# Shaping an antibody against a nucleotidyl transferase domain

A lone phenylalanine sits on a strand of this binding site, accompanied by a leucine-rich helix, polar loops and several charged side chains. The target is a polymerase nucleotidyl transferase domain-containing protein from Desulfovibrionaceae, and the binder is an antibody Fv. All structures and binding outcomes here are computed predictions, not assay results.

Target sequence: MTATTQTKHPPAGLEALATQIRPVLERYGVVSASVFGSLARGEERPESDVDLLVEFDANATLLTLAGLEAELCRELGREVDVVTPRGLKKMIRPQVMAEQVRIYG

Starting design: VH: QVQLVQSGAEVKKPGSSVKVSCKASGDSINNYVISWVRQAPGQGLEWMGGILPAKDVTNYAPKFQDTVTITADKSTNTVYMEMRSLRSEDTAVYYCASENMENDFKGSFDPWGQGTLVTVSS VL: QSALTQPASVSGSPGQSITISCTGTSSDFGDLSGVSWYQQHPGKAPKLMIFDVSKRPSGVSNRFSGSKSGNTASLTISGLQVEDEADYYCSSINFKRKRYVFGGGTKLTVL

The predicted pose of the binder on its target:
């Protein structure tokens, strides 16, 4: 019996994405990550932007965020927009929180 | 407490390069972001870019992206800022400043180096 | 090309209170989370006076206080002293562009 990490699983396409980026997330001290936007709604195409909501451990700065975003863009070969709860604009926060799909942590 | 001491003043000709050092003591640069901020005579403070040595991450303001390189030498606990293709408009005091990684996006610089005057003139 | 707007100058007499404002002119600053204030005397490096909107570093007088409302942060100096005459800068994070930004600076004159 293999170990399980979650009681819920993301859709198959998101599971592959999560597996691919997990080493990068771990290296940058990410404690949780969720997709939102078109990926979360199941509307994405292979070249669609990736929108991630990320929470870091206590040792994060703006450069941590900038570095993570750049490395994820390189890893995926796609546009990646990494945001934190502190950086979400007020007007879109309820929508993001409602639609997000946890993929890490 | 980390302390930051910068290299001395420089006089340069247009088109040349300058490399300013920022030596940290009292703590490892791996515990900080080191940013570079310049101030032209009579002008305000301008963030140029920074380095997170623990993760080898650099980030630059777009204005400086093509002419500035920030590096760290962990063995000497020193950060460097090199600016190429100098123009007279680059005459300024260049500060290094630290941000403790425990600040959780609070964006405060403390301490600052003493500043390095770079004068670019014919 | 600062996106944080400060008045160019303010003045006050010894013993008075003064306030310096810092307004985010772009929604990219949000509600100015993480605003810091720096004091700079002529020929000296900037000194951190306030961080995280309202917190004082050890060794900074409680005459210096910070606050914000909406998209404007304020530094208040009470019991103004001649030694407070300096330039003052706010700074914050542009979360959209992922960089630090300083305000244009305010010259405080003590008359």

Binder residues carry H: for the heavy chain or L: for the light chain, while target residues have no prefix. Numbering runs sequentially along each chain. Each variant is built on and compared with the baseline, the best design so far.

## 1. M to A at position H:101

Problem: H:M101, in CDR-H3, rests against target N59 and T61. Does trimming it to alanine weaken or strengthen the association?

Solution: It strengthens the predicted association, and the edit joins the baseline. Alanine only grazes N59, A60 and T61, but its neighbours engage: H:E102 meets N59, H:F105 reaches R86, and H:D104 forms a backbone-to-backbone hydrogen bond with A60. Removing bulk probably lets the two loops settle together.

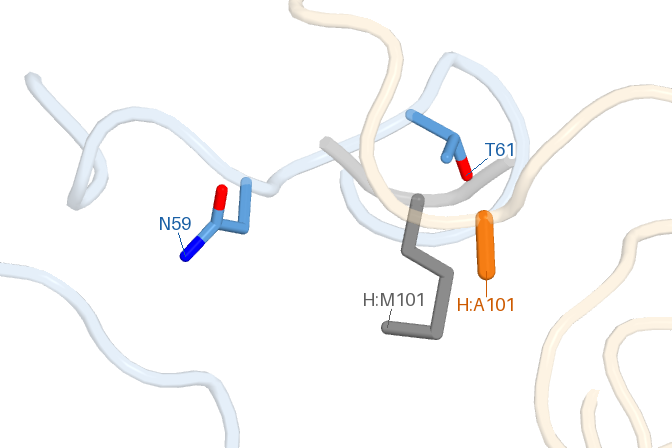
M to A at position H:101, with the old side chain gray, the new one orange, and target N59 and T61 blue. Only one of the repeated predictions is pictured each time, with dashes for its possible hydrogen bonds; some don't hold up in repeat predictions, and the text doesn't count them.

## 2. F to W at position H:105

Problem: H:F105, in CDR-H3, nestles among F56, A60, T61, L62, L65, T84 and R86. Is tryptophan worth pursuing here?

Solution: No, it is predicted to bind worse, so the baseline stands. Tryptophan touches the same residues, but the H:D104 backbone bond to A60 disappears. The larger ring may push the loop out of register.

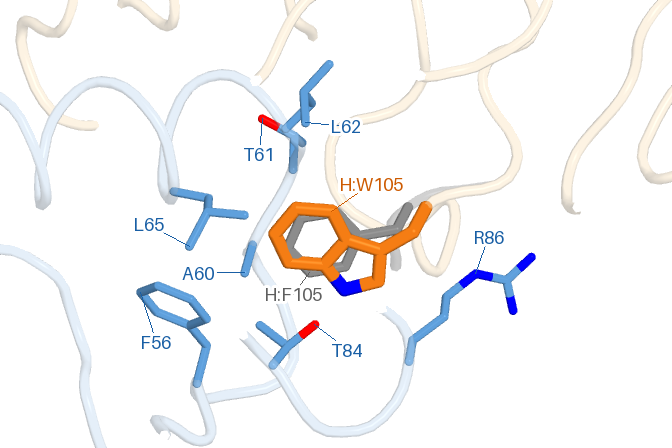
F to W at position H:105, with target F56, L62, L65 and T84.

## 3. K to L at position H:55

Problem: H:K55, in CDR-H2, lies against Y28 and T64. What verdict describes the binding consequence of leucine here?

Solution: Improvement, as computed, and the edit is carried forward. Leucine keeps the Y28 contact and gives up T64, while H:F105 leaves R86. A nonpolar side chain plausibly suits the tyrosine ring, and removing a positive charge near R27 may also help.

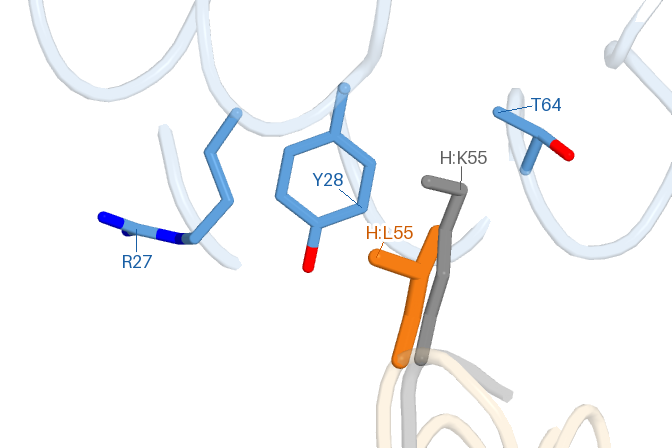
K to L at position H:55, with target R27, Y28 and T64.

## 4. D to K at position H:104

Problem: H:D104, in CDR-H3, shares a backbone hydrogen bond with A60. Does lysine represent an improvement?

Solution: No, a predicted regression, and aspartate stays. Lysine hydrogen-bonds to the F56 backbone and touches A58, but the A60 bond goes, as does the H:E102 contact with N59. The new contacts apparently fail to repay the disturbed loop pairing.

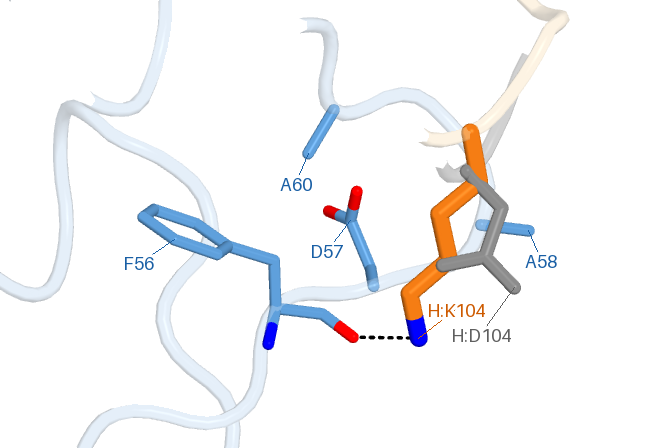
D to K at position H:104, with target F56, D57, A58 and A60.

## 5. V to T at position H:33

Problem: H:V33, in CDR-H1, contacts T61 and L63. Would threonine strengthen the binder's grip?

Solution: No, modelled binding stays roughly where it was, and valine remains. The similarly shaped threonine keeps both contacts and hydrogen-bonds to T61. Elsewhere H:L52 gains T64 and H:E99 gains T61, while H:E102 loses N59 and L:S33 loses a hydrogen bond to R86. These gains and losses may cancel.

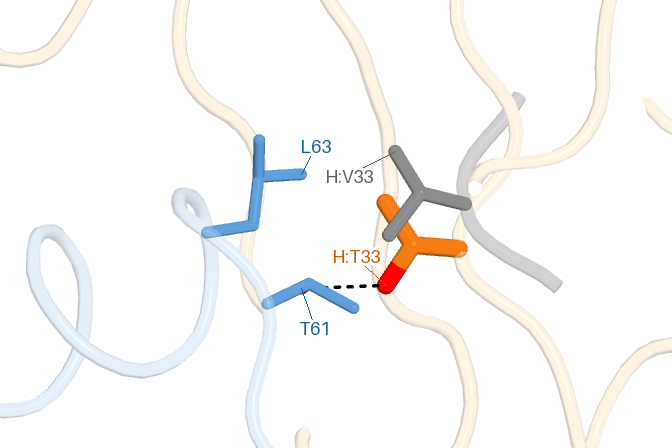
V to T at position H:33, with target T61 and L63.

## 6. N to G at position H:103

Problem: H:N103, in CDR-H3, leans on T61. Does glycine weaken or strengthen the association?

Solution: It weakens the computed association and is set aside. Glycine bonds backbone to backbone with A58, and H:D104 and H:K106 meet R86. However, H:D104 and H:F105 lose their backbone bonds to A60, and H:E102 leaves N59. Glycine's flexibility probably lets the loop slip into a poorer arrangement.

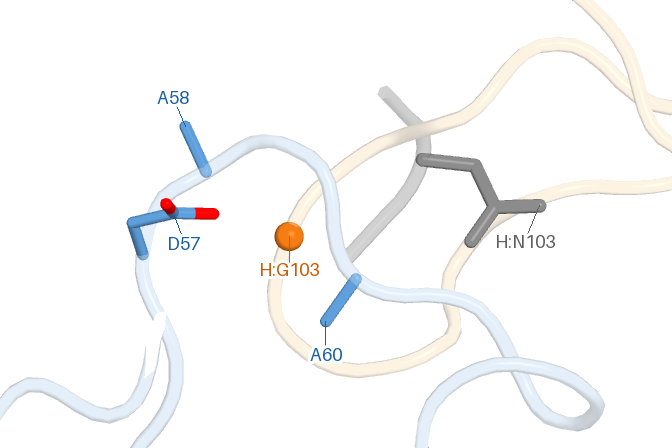
N to G at position H:103, with the old binder laid onto the new pose beside target D57, A58 and A60.

## 7. G to M at position H:50

Problem: H:G50, in CDR-H2, makes only glancing contact with L63. Is methionine worth pursuing?

Solution: No, it is predicted to bind far worse, and glycine stays. The variant cannot be placed reliably on the target, so its contacts are unknown. One possibility is that a long side chain has no room beside L63.

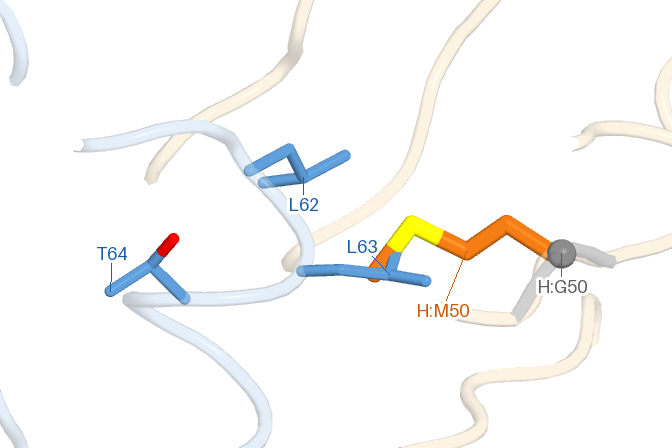
G to M at position H:50, with the variant laid onto the baseline's pose beside target L62, L63 and T64.

## 8. Y to F at position L:100

Problem: L:Y100, in CDR-L3, sits against L62. What follows from changing it to phenylalanine?

Solution: Decline, according to the prediction, so the baseline holds. Phenylalanine merely brushes L62, although H:L52 gains T64. Only the hydroxyl is removed, which suggests that it helps position the ring.

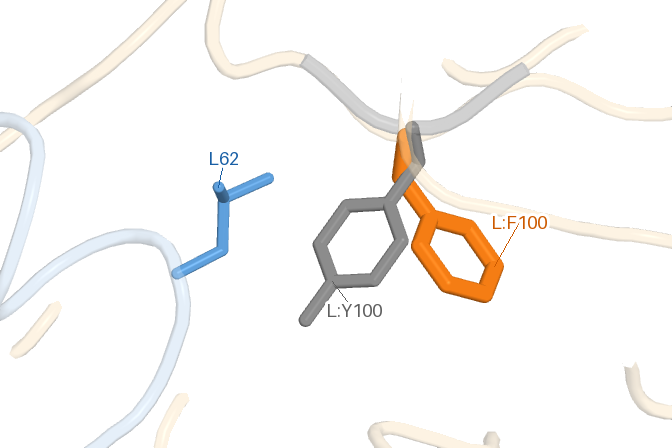
Y to F at position L:100, with target L62.

## 9. Y to T at position L:100

Problem: Threonine replaces the same tyrosine beside L62, offering a hydroxyl without a ring. Is this an improvement?

Solution: No, a computed regression, and tyrosine is retained. Threonine hardly reaches L62. L:F95 now touches that leucine and L:S27 gains a backbone hydrogen bond to K89, but CDR-H3 loses its A60 bonds and N59 contact. Taken with the phenylalanine variant, this suggests that the position needs both ring and hydroxyl.

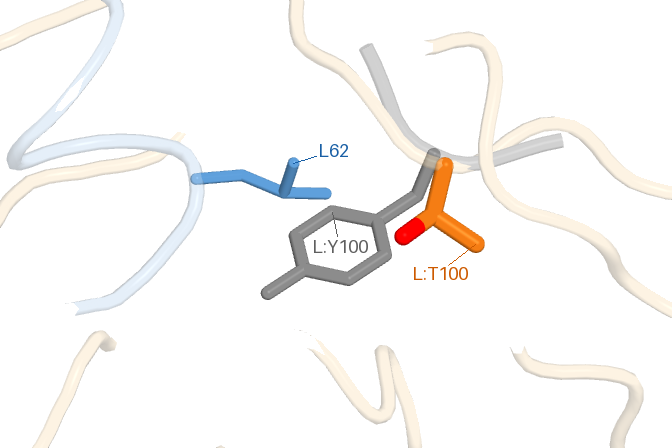
Y to T at position L:100, with target L62.

## 10. D to Y at position L:52

Problem: L:D52, in CDR-L2, forms a salt bridge with R86. Would tyrosine tighten the grip?

Solution: No, it loosens the predicted grip and is dropped. Tyrosine finds no lasting contact with the target. The likely cost is the loss of a negative charge opposite the arginine.

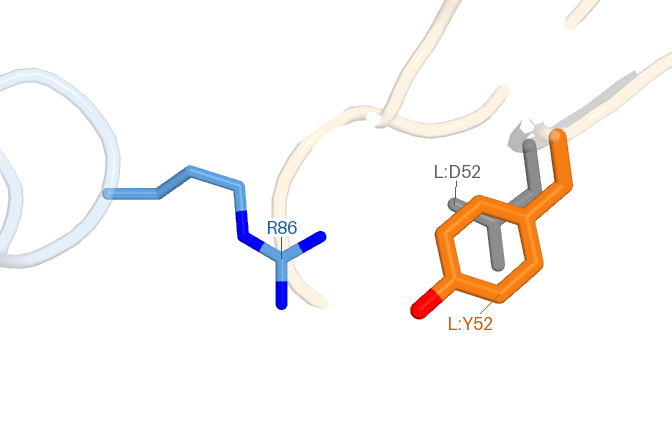
D to Y at position L:52, with target R86.

## 11. I to K at position H:51

Problem: H:I51, in CDR-H2, just skims L63. Does lysine weaken or strengthen the association?

Solution: It does neither in the model, so isoleucine stays. Lysine's contact with L63 is equally faint, suggesting that this side chain contributes little to the interface.

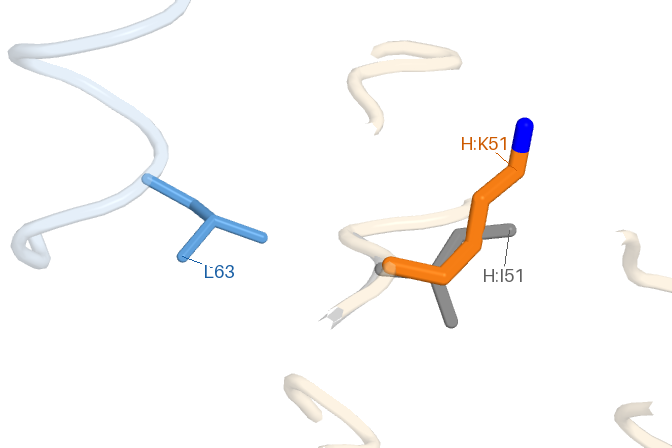
I to K at position H:51, with target L63.

## 12. G to Y at position L:30

Problem: L:G30, in CDR-L1, lightly brushes R86. Is tyrosine worth pursuing?

Solution: Not for binding, which is predicted to be about unchanged, and the baseline stands. The ring makes no stable target contact, so it probably lies clear of the interface.

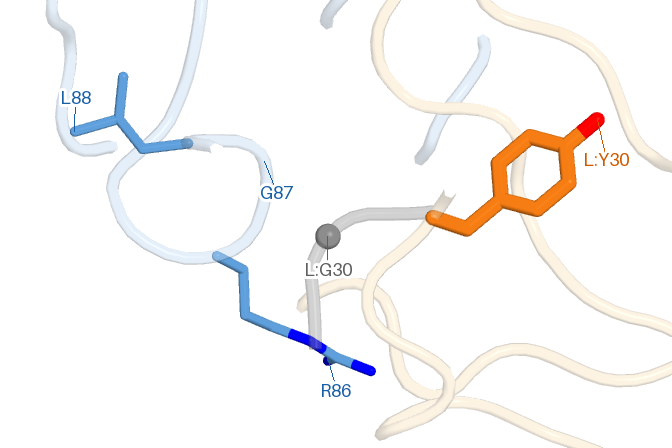
G to Y at position L:30, with target R86, G87 and L88.

## 13. N to W at position H:103

Problem: H:N103 contacts T61 in the baseline. Which word sums up the effect of tryptophan?

Solution: Decline is the prediction, and asparagine remains. Tryptophan only grazes N59 and A60, and H:D104 loses its backbone bond to A60. Like glycine, it seems unable to hold the loop as asparagine does.

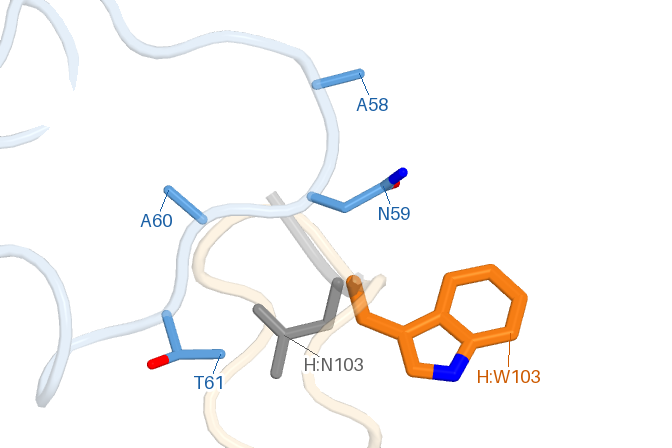
N to W at position H:103, with target A58, N59, A60 and T61.

## 14. E to Q at position H:102

Problem: H:E102, in CDR-H3, rests against target N59. Does neutral glutamine improve binding?

Solution: No, computed binding is neither clearly better nor worse, and glutamate stays. Glutamine preserves the N59 contact, while L:S33 loses its hydrogen bond to R86. The charge at H:102 appears dispensable.

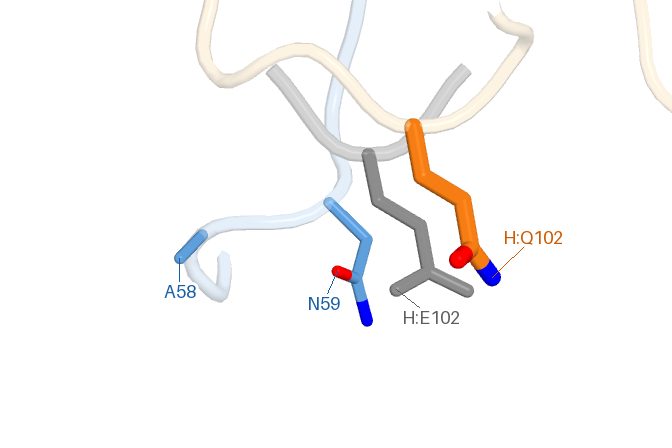
E to Q at position H:102, with target A58 and N59.

## 15. F to L at position H:105

Problem: H:F105 touches F56, A60, T61, L62, L65 and T84, and its backbone bonds to that of A60. Would leucine strengthen the grip?

Solution: No, predicted binding stays about level, and phenylalanine is kept. Leucine loses L62 and L65 but retains the other contacts and the A60 bond. Compared with tryptophan, this suggests that preserving the backbone pairing matters more than side-chain reach.

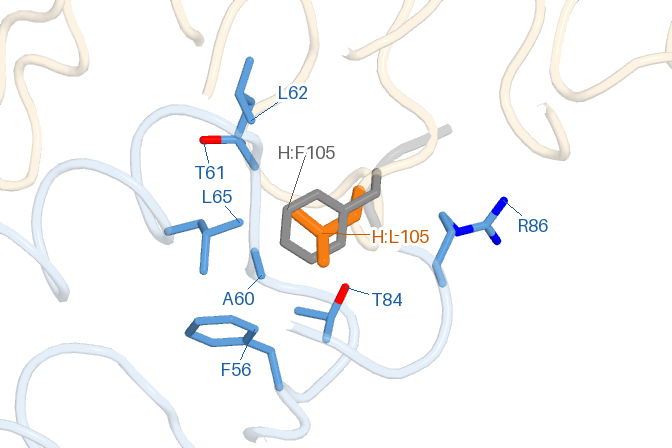
F to L at position H:105, with target F56, A60, T61, L62, L65 and T84.

## 16. N to Y at position H:103

Problem: Tyrosine replaces H:N103, which lies against T61. Does the association weaken or strengthen?

Solution: It weakens in the prediction, so the baseline holds. Tyrosine has no persistent target contact, H:F105 loses its A60 bond, and H:E102 leaves N59. H:L52 gains T64, L:D31 meets K90, and L:S27 makes a backbone hydrogen bond to K89. These gains apparently cannot offset the disturbance to CDR-H3.

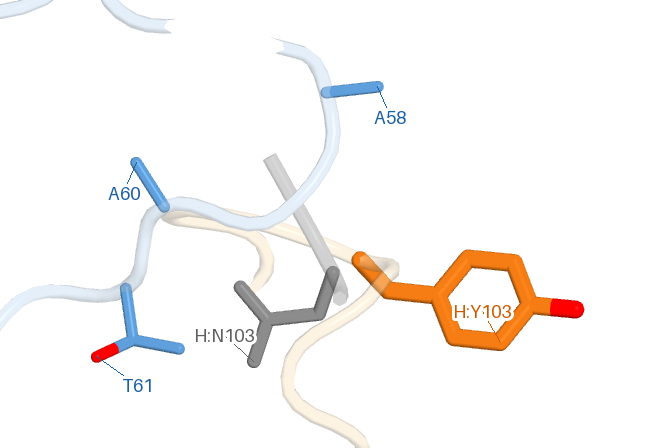
N to Y at position H:103, with target A58, A60 and T61.

## The resulting design

The best design carries M to A at position H:101 and K to L at position H:55. It is predicted to bind better than the start, with moderate confidence in its modelled interface.

Final sequence: VH: QVQLVQSGAEVKKPGSSVKVSCKASGDSINNYVISWVRQAPGQGLEWMGGILPALDVTNYAPKFQDTVTITADKSTNTVYMEMRSLRSEDTAVYYCASENAENDFKGSFDPWGQGTLVTVSS VL: QSALTQPASVSGSPGQSITISCTGTSSDFGDLSGVSWYQQHPGKAPKLMIFDVSKRPSGVSNRFSGSKSGNTASLTISGLQVEDEADYYCSSINFKRKRYVFGGGTKLTVL

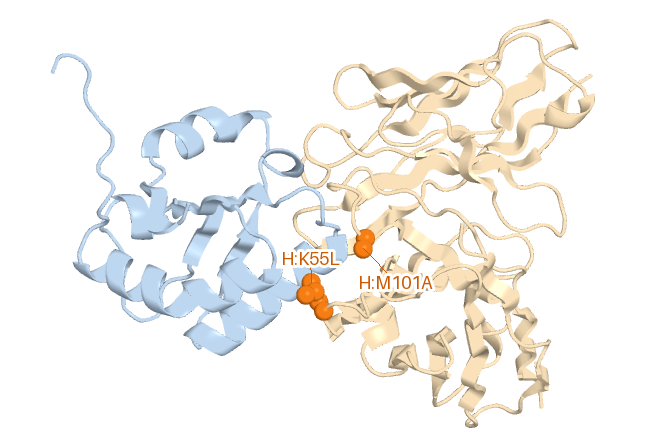
The whole final complex, with the target pale blue, the binder pale orange, and side chains that differ from the start as orange spheres.

## What this target wants from a binder

The predictions favor a CDR-H3 whose backbone pairs with target A60 through H:104 and H:105. That arrangement goes with a small alanine at H:101, asparagine at H:103 and aspartate at H:104. At H:105, facing F56, a hydrophobic phenylalanine or leucine serves about equally.

Along the helices, they favor leucine over lysine at H:55 beside Y28, glycine at H:50 beside L63, and tyrosine at L:100 against L62. Opposite R86, they favor the acidic L:D52. Further modelled contacts come from H:L52, H:V57 and H:N59 around L63, L:I93 on L62, L:F95 on R86 and G87, and the L:K98 salt bridges with E69 and D81, though no variant tests these.

The edits tried at H:33, H:51, H:102 and L:30 make little predicted difference. The predictions argue most strongly against a long side chain at H:50. They also disfavor enlarging H:F105, taking the hydroxyl or ring from L:Y100, breaking the R86 salt bridge, and disturbing the backbone pairing with A60.